Designing a minibinder against ADP-ribose pyrophosphatase

The target was ADP-ribose pyrophosphatase from Alphaproteobacteria.

Target sequence: MNTARKVLPAVSVAVVRGDTVLLVKRARSPSQGLYAFPGGKVEAGETLEDAARRELMEETGLRAAGFRPLREIHIDGRLDSHPIDYLLTVFGATYAGGEAEASDDAETAAFYTLKEMTLLPLAGSVFAVAEELLGPVQAR

Starting binder sequence: SLAEDAEKLFDELAKEVEPLLSEEQRKQLKEIGEKFREGGGGVVALQRMLSSLDELMNEAVSQLPEKEAKKVIEIFEKYKKKFIEVIFQ

Predicted complex (target, then binder):
């Protein structure tokens, strides 16, 4: 217990459009087949917001505005069989243009209502974040 | 039913992972199960439970020595796949 694990920055972005949020279906292990917010590692020289905007464009072709940090989540890499931990900053943002097209790194990219998300295999705390942004699913 | 299948899986997960958890974490795990039952046992309650389980397991793994952390990881990955099957059959 005498050596701290390396922690690298990562980002994701929950892009809201009306009562929907953008999800991508992960194309690779360890989370292959799970739906998550677009995101990835922060590259050298990037701000967190720049990384989130870049990953959104690369994975989905979309633009968004109003990036605001929602959460910081420490991801223990051992849960995903990675040797390195990540400090994930989850942004919220509002859809600002483009049509969602999944890249080679994602199988699908589309907007989902919270109700639709209840029937998806979701990564991590994606449902909890979406519920905070869109409001509870409960019918009146 | 979805509720019955999910409760069975949760109870099995809890039995396997509790020996590796702290007393506080065991209490949190019990609360997650109780909230699932109080939430009506539908797909919404299940998704909330899965989000809460993921957060608790990540916390537990981060606080454990490597050997015990690997055990928690293996247990949770096994059950995560089973929970997904309950949603999609």
């Amino acid at each position: 217990m005498n050596t701290a694990r390396k922690v690298l920055p990562a980002v994701s972005v929950a892009v809201v459009r009306g009562d929907t949020v953008l999800l991508v279906k992960r194309a690779r292990s360890p989370s292959q087949g799970l739906y998550a917010f677009p995101g990835g590692k922060v590259e050298a020289g990037e701000t967190l917001e720049d990384a989130a905007r870049r990953e959104l464009m690369e994975e989905t072709g979309l633009r968004a505005a109003g990036f605001r940090p929602l959460r910081e989540i420490h991801i223990d890499g051992r849960l995903d069989s990675h040797p390195i931990d990540y400090l994930l900053t989850v942004f919220g943002a509002t859809y600002a243009g483009g049509e969602a097209e999944a890249s080679d790194d994602a199988e699908t990219a589309a907007f989902y209502t919270l109700k639709e998300m209840t029937l998806l295999p979701l990564a991590g705390s994606v449902f909890a974040v979406a519920e905070e942004l869109l409001g509870p699913v409960q019918a009146r | 039913s979805l509720a019955e299948d999910a409760e069975k899986l949760f109870d099995e997960l809890a039995k396997e992972v509790e020996p590796l958890l702290s007393e506080e974490q065991r209490k949190q795990l019990k609360e997650i199960g109780e909230k699932f039952r109080e939430g009506g046992g539908g797909v919404v309650a299940l998704q909330r439970m899965l989000s809460s389980l993921d957060e608790l397991m990540n916390e537990a793994v981060s606080q454990l020595p490597e050997k015990e952390a690997k055990k928690v990881i293996e247990i949770f990955e096994k059950y995560k796949k089973k929970f997904i099957e309950v949603i999609f059959q």

All structures and effects on binding described here were computed rather than measured.

The first variant carried the swap R48K in binder helix 3, where R48 lay against target F127 and formed a salt bridge with target E131. The swap was predicted to destabilize the complex, so the starting design remained the parent sequence, the best so far and the basis for comparison. Lysine kept both contacts, which left the loss unexplained, though arginine's broad, flat tip may suit this site better.

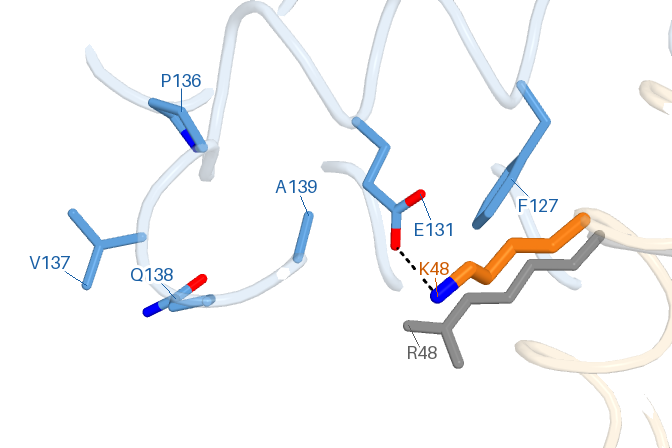
R48K beside target F127 and E131, with the old side chain gray, the new one orange and target residues blue. The close-ups each come from a single predicted structure, whose polar contacts are dashed; the description keeps to bonds found in a majority of the models.

R48A+L64I changed the same arginine along with L64, a loop residue that grazed target R78. This pair was also predicted to destabilize the complex. A48 still touched target F127 but could form no salt bridge, I64 had no lasting contact, and binder N58 lost a hydrogen bond to the backbone of target H74. The missing arginine was a plausible cause, although the swaps were not separated.

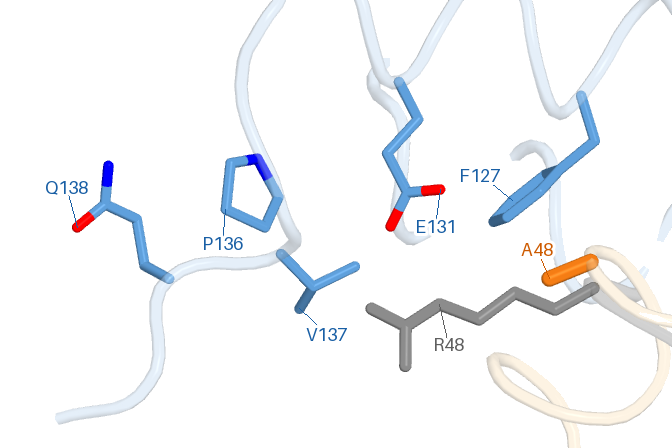
R48A with target F127 and E131.

In D54L+I87Q, the original D54 rested on target G124, and I87 in helix 4 on target L119. The prediction was a destabilized complex. L54 kept its contact, but Q87 only brushed target T118 and L120, while binder Q47 lost its hold on target T118 and binder E55 its packing against target S125. Placing a polar amide beside a leucine may have contributed.

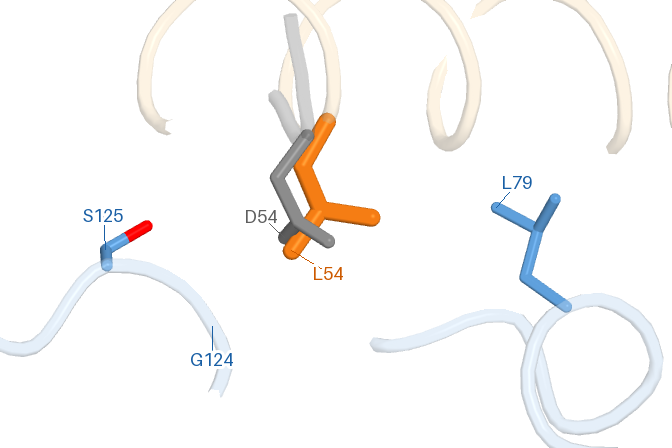
D54L near target G124 and S125.

R48V+S62D replaced the arginine at target F127 and E131 and a helix 3 serine that skimmed target D76 and R78. It was predicted to destabilize the complex severely. The binder could not be placed reliably, so no new contacts could be read. Valine cannot form a salt bridge, and the aspartate might have been repelled by target D76.

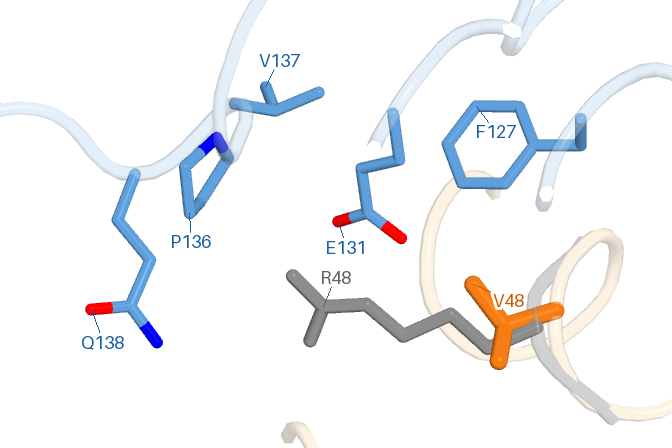
R48V laid onto the parent's pose, near target F127 and E131.

V61Y enlarged a helix 3 residue that touched target D76 and L79 and made a backbone hydrogen bond with target R78. Predicted stability was essentially unchanged, and the swap was not kept. Y61 retained all but the L79 contact, while binder E55 and N58 lost their hydrogen bonds to the target, suggesting that those bonds were dispensable.

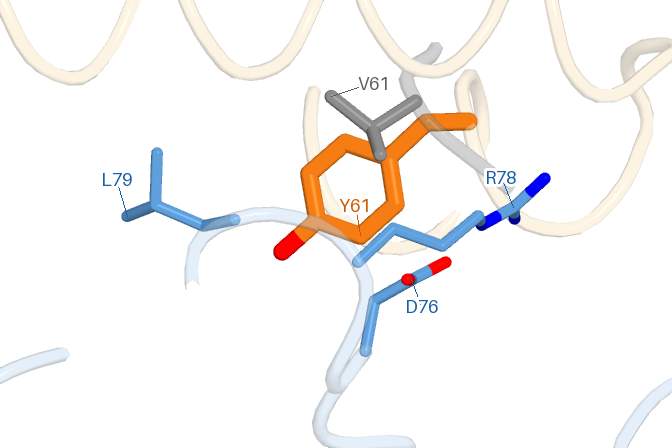
V61Y beside target D76, R78 and L79.

Next came Q47M+E77N. In helix 3, Q47 hydrogen-bonded to the backbone of target M117, T118 and L120 and lay against T118 and F127, whereas binder E77 in helix 4 hardly reached target L79. Together the swaps were predicted to destabilize the complex. M47 preserved the packing without the hydrogen bonds, a loss that probably outweighed a new bond from N77 to the backbone of target L79.

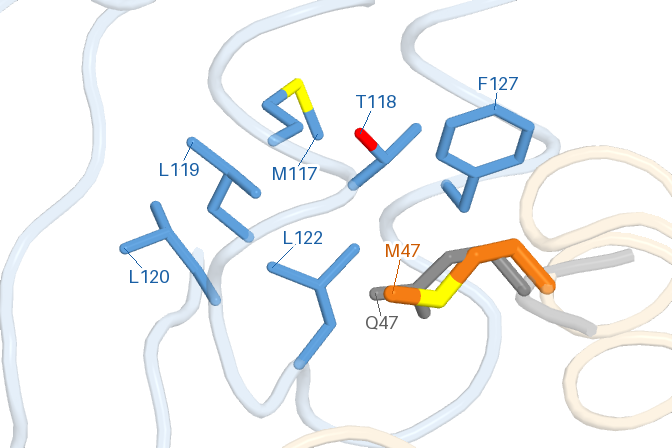
Q47M with target M117, T118, L120 and F127.

N58M replaced a helix 3 asparagine that bonded to the backbone of target H74 and D76 and touched target L79. The modelled complex was about as stable as before, and the parent sequence stood. Methionine kept only the L79 contact, so its nonpolar surface may have been worth as much as the amide's hydrogen bonds.

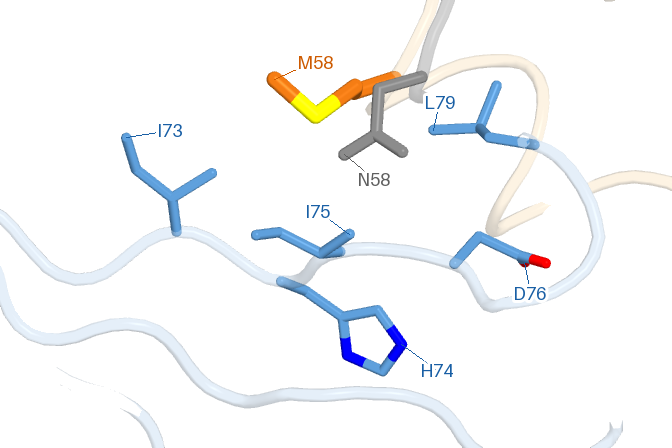
N58M near target H74, D76 and L79.

Q47Y put an aromatic ring in place of the glutamine bonded to target M117, T118 and L120. On its own, this swap was predicted to destabilize the complex. Y47 bonded to the backbone of target L120 and L122 and packed against L122 and F127. Binder E77 gained a contact, but binder R48, D54 and E55 lost some, suggesting that the ring shifted helix 3.

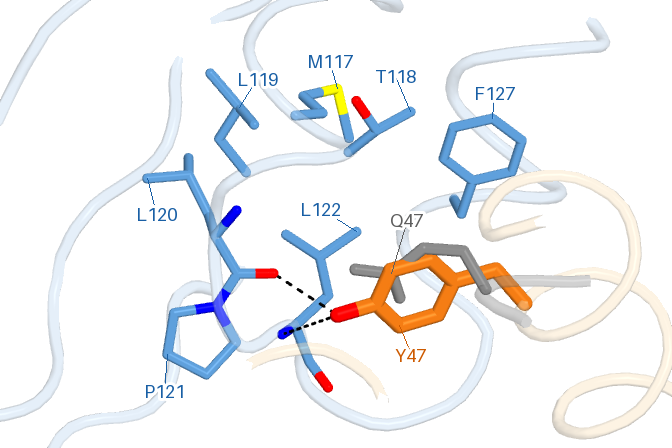
Q47Y beside target L120, L122 and F127.

Q47W+E55N altered that backbone-binding glutamine together with E55, which formed a salt bridge with target R71 and a hydrogen bond with target S125. Destabilization was again predicted. W47 spread over target T118, P121, L122 and F127 but hydrogen-bonded only to T118, and N55 scarcely reached its old partners. Extra packing apparently could not replace the polar contacts.

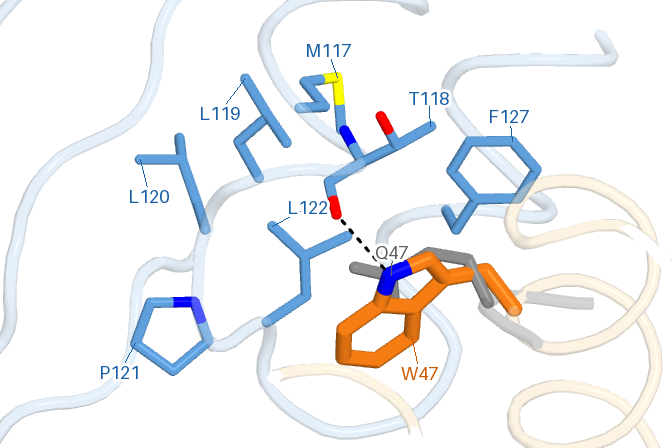
Q47W among target T118, P121, L122 and F127.

I73V+F88Y changed helix 4, where binder I73 met target R78 and L79, and binder F88 covered target L119, L120 and P121. The pair was predicted to leave stability much the same and was set aside. V73 kept its partners, while Y88 touched only target P121, hinting that the phenylalanine's wider coverage was not essential.

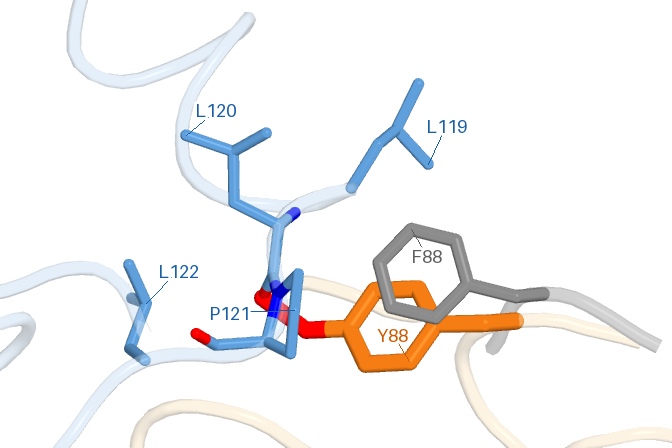
F88Y with target L119, L120 and P121.

E66D shortened a helix 4 side chain that made only glancing contact with target R78. The swap was predicted to stabilize the complex and entered the parent sequence. D66 formed a salt bridge with that arginine, although binder E55 and N58 lost their hydrogen bonds. The shorter, less flexible side chain probably held its charge in a more useful place.

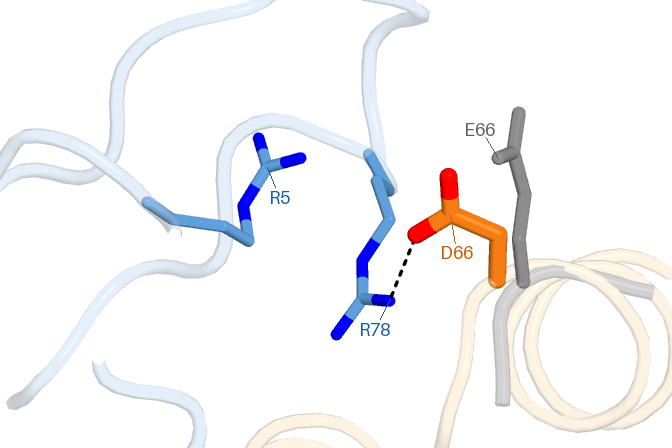
E66D near target R5 and R78.

N58Y+P65Y replaced N58, now only brushing target I73, H74 and L79, and a loop proline at the edge of target R78. A large destabilization was predicted relative to the new parent sequence. Y58 packed against target I73, I75 and L79, and Y65 against target M1. These added contacts did not explain the result, though losing proline may have loosened the loop before binder D66.

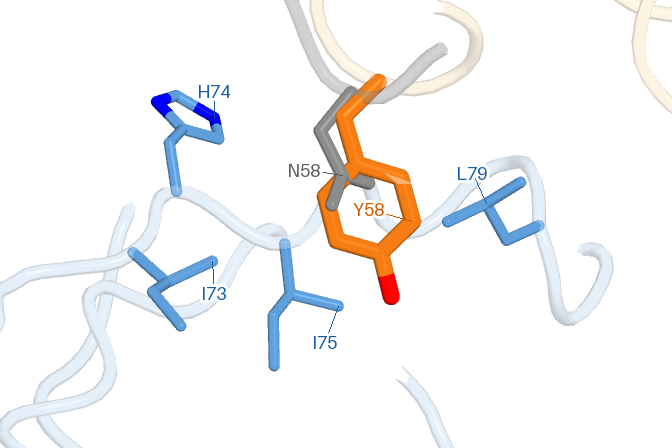
N58Y beside target I73, I75 and L79.

R48H+E55H exchanged the binder's salt-bridge partners for target E131 and R71, respectively, for histidines. The variant was predicted to destabilize the complex. H48 touched target F127 and hydrogen-bonded to E131, H55 made no lasting contact, and binder S51 lost touch with target S125 and A128. Histidine, being mostly neutral, was probably a poor substitute for the charged side chains.

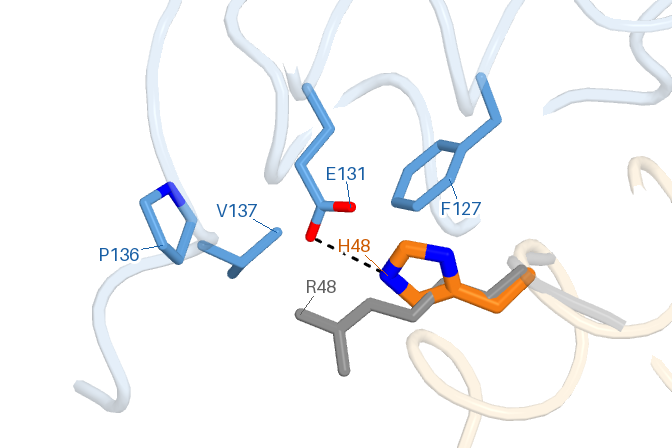
R48H with target F127 and E131.

N58Q lengthened the amide lying loosely by target I73, H74 and L79. It made no appreciable difference to predicted stability and was not adopted. Q58 merely skimmed target H74, I75, D76 and L79, so the extra reach seemed to add nothing.

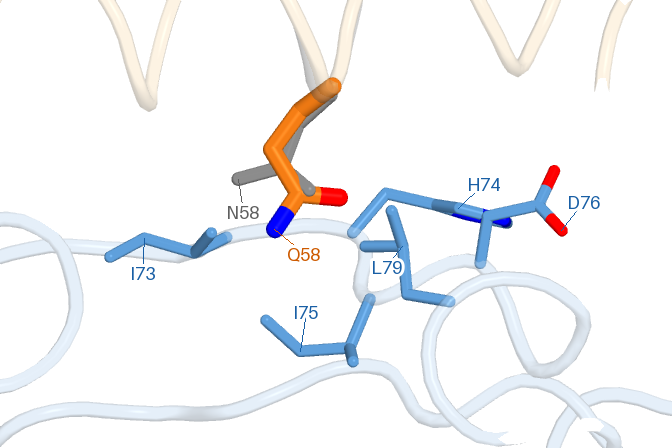
N58Q near target H74, I75, D76 and L79.

I73Q made a polar residue of the binder isoleucine resting on target R78 and L79. The complex was predicted to be destabilized. Q73 hydrogen-bonded to target D76 and still touched L79, but no longer packed against R78. Since valine had been tolerated here, nonpolar packing probably mattered more than the new bonds.

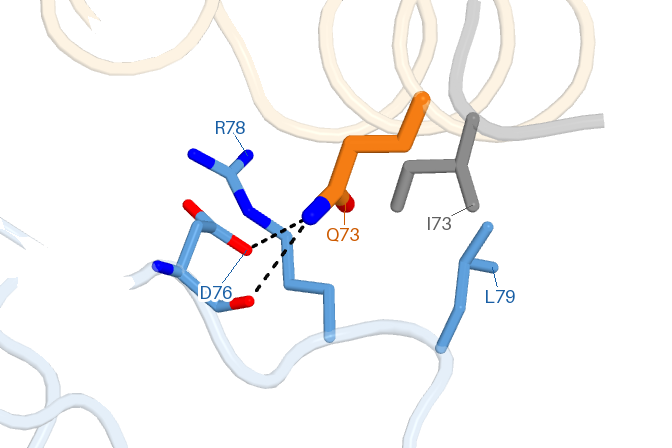
I73Q beside target D76, R78 and L79.

In V44W+E85A, the helix 3 valine touched target F127 and V137, while the helix 4 glutamate had no regular partner on the target. Predicted to stabilize the complex, both swaps joined the parent sequence. W44 lay across target L114, K115, T118 and F127, and A85 stayed out of contact. The broad indole ring was the likelier contributor, though it was never tried alone.

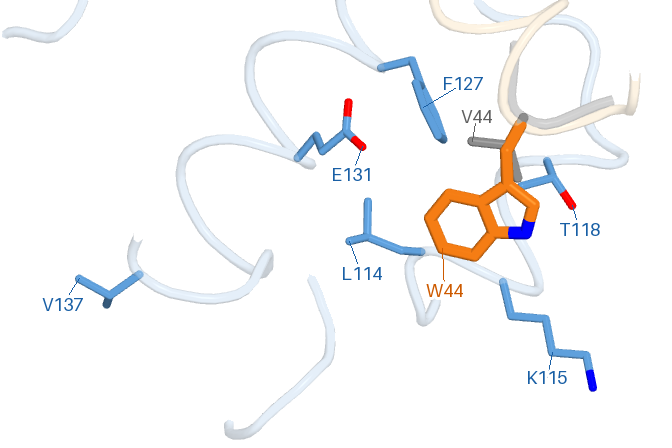
V44W among target L114, K115, T118 and F127.

Q47K+L64Y changed the glutamine bonded to target M117, T118 and L120, and the loop leucine, which by now made a backbone hydrogen bond with target R78. The pair was predicted to destabilize the complex strongly. Y64 kept its bond, but K47 hydrogen-bonded only to target L120, and binder I87 lost target L119. Lysine cannot both donate and accept hydrogen bonds as an amide does, which may explain part of the loss.

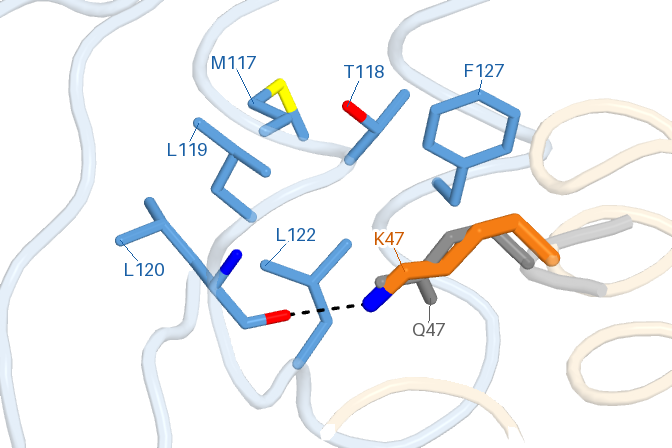
Q47K with target M117, T118, L120 and F127.

L64S+D66E altered two partners of target R78, the backbone-bonded leucine and the salt-bridging aspartate. These swaps were predicted to destabilize the complex. S64 lost the hydrogen bond, whereas E66 kept a salt bridge. A bridge alone thus seemed insufficient, and the local geometry probably mattered too.

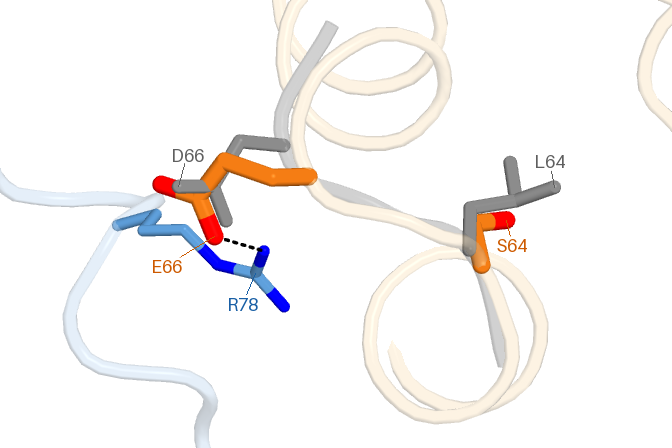
L64S+D66E around target R78.

M57E+F88Q replaced a helix 3 methionine lying on target L79 and the phenylalanine over target L119, L120 and P121. This variant was predicted to stabilize the complex and became the parent sequence. E57 still touched target L79, and Q88 only grazed target P121. Binder N58 regained its bonds to the backbone of target H74 and D76 and its packing on L79. Helix 3 may have seated better, but neither swap could be credited alone.

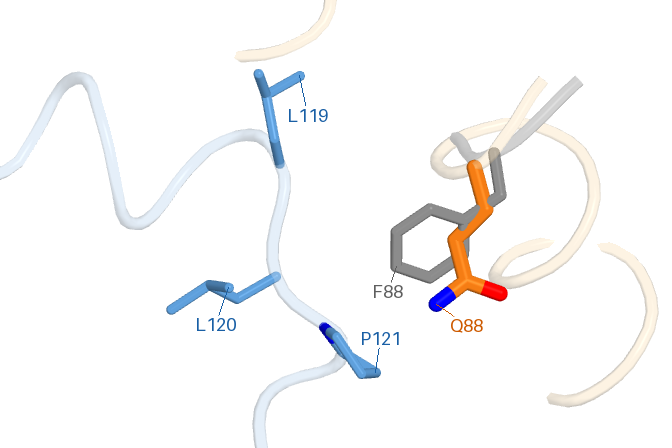
F88Q near target L119, L120 and P121.

The best design overall carried V44W+M57E+E66D+E85A+F88Q. It was predicted to stabilize the complex greatly compared with the start, and its interface was modelled with confidence.

Final binder sequence: SLAEDAEKLFDELAKEVEPLLSEEQRKQLKEIGEKFREGGGGVWALQRMLSSLDELENEAVSQLPDKEAKKVIEIFEKYKKKFIAVIQQ

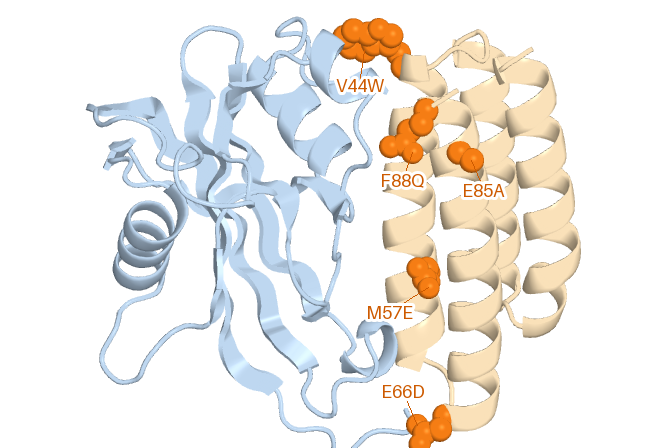
The whole final complex, with the target pale blue, the binder pale orange and side chains that differ from the start as orange spheres.

The predictions favored a binder that gripped two patches. Around target T118 and F127, they favored glutamine at binder position 47 to hydrogen-bond to the target backbone, arginine at 48 to pair with target E131, and probably a large aromatic at 44. Around target R78 and L79, they favored a short acidic side chain at binder position 66 and a branched nonpolar one at 73. Binder I87 on target L119 and the loop residues L64 and P65 seemed worth keeping, though they were changed only in pairs. Binder positions 58, 61 and 88 were more permissive. The changes to avoid were replacing binder Q47 or R48, even with a side chain of the same charge, and making position 73 polar. Added contacts alone were no reliable sign of greater predicted stability.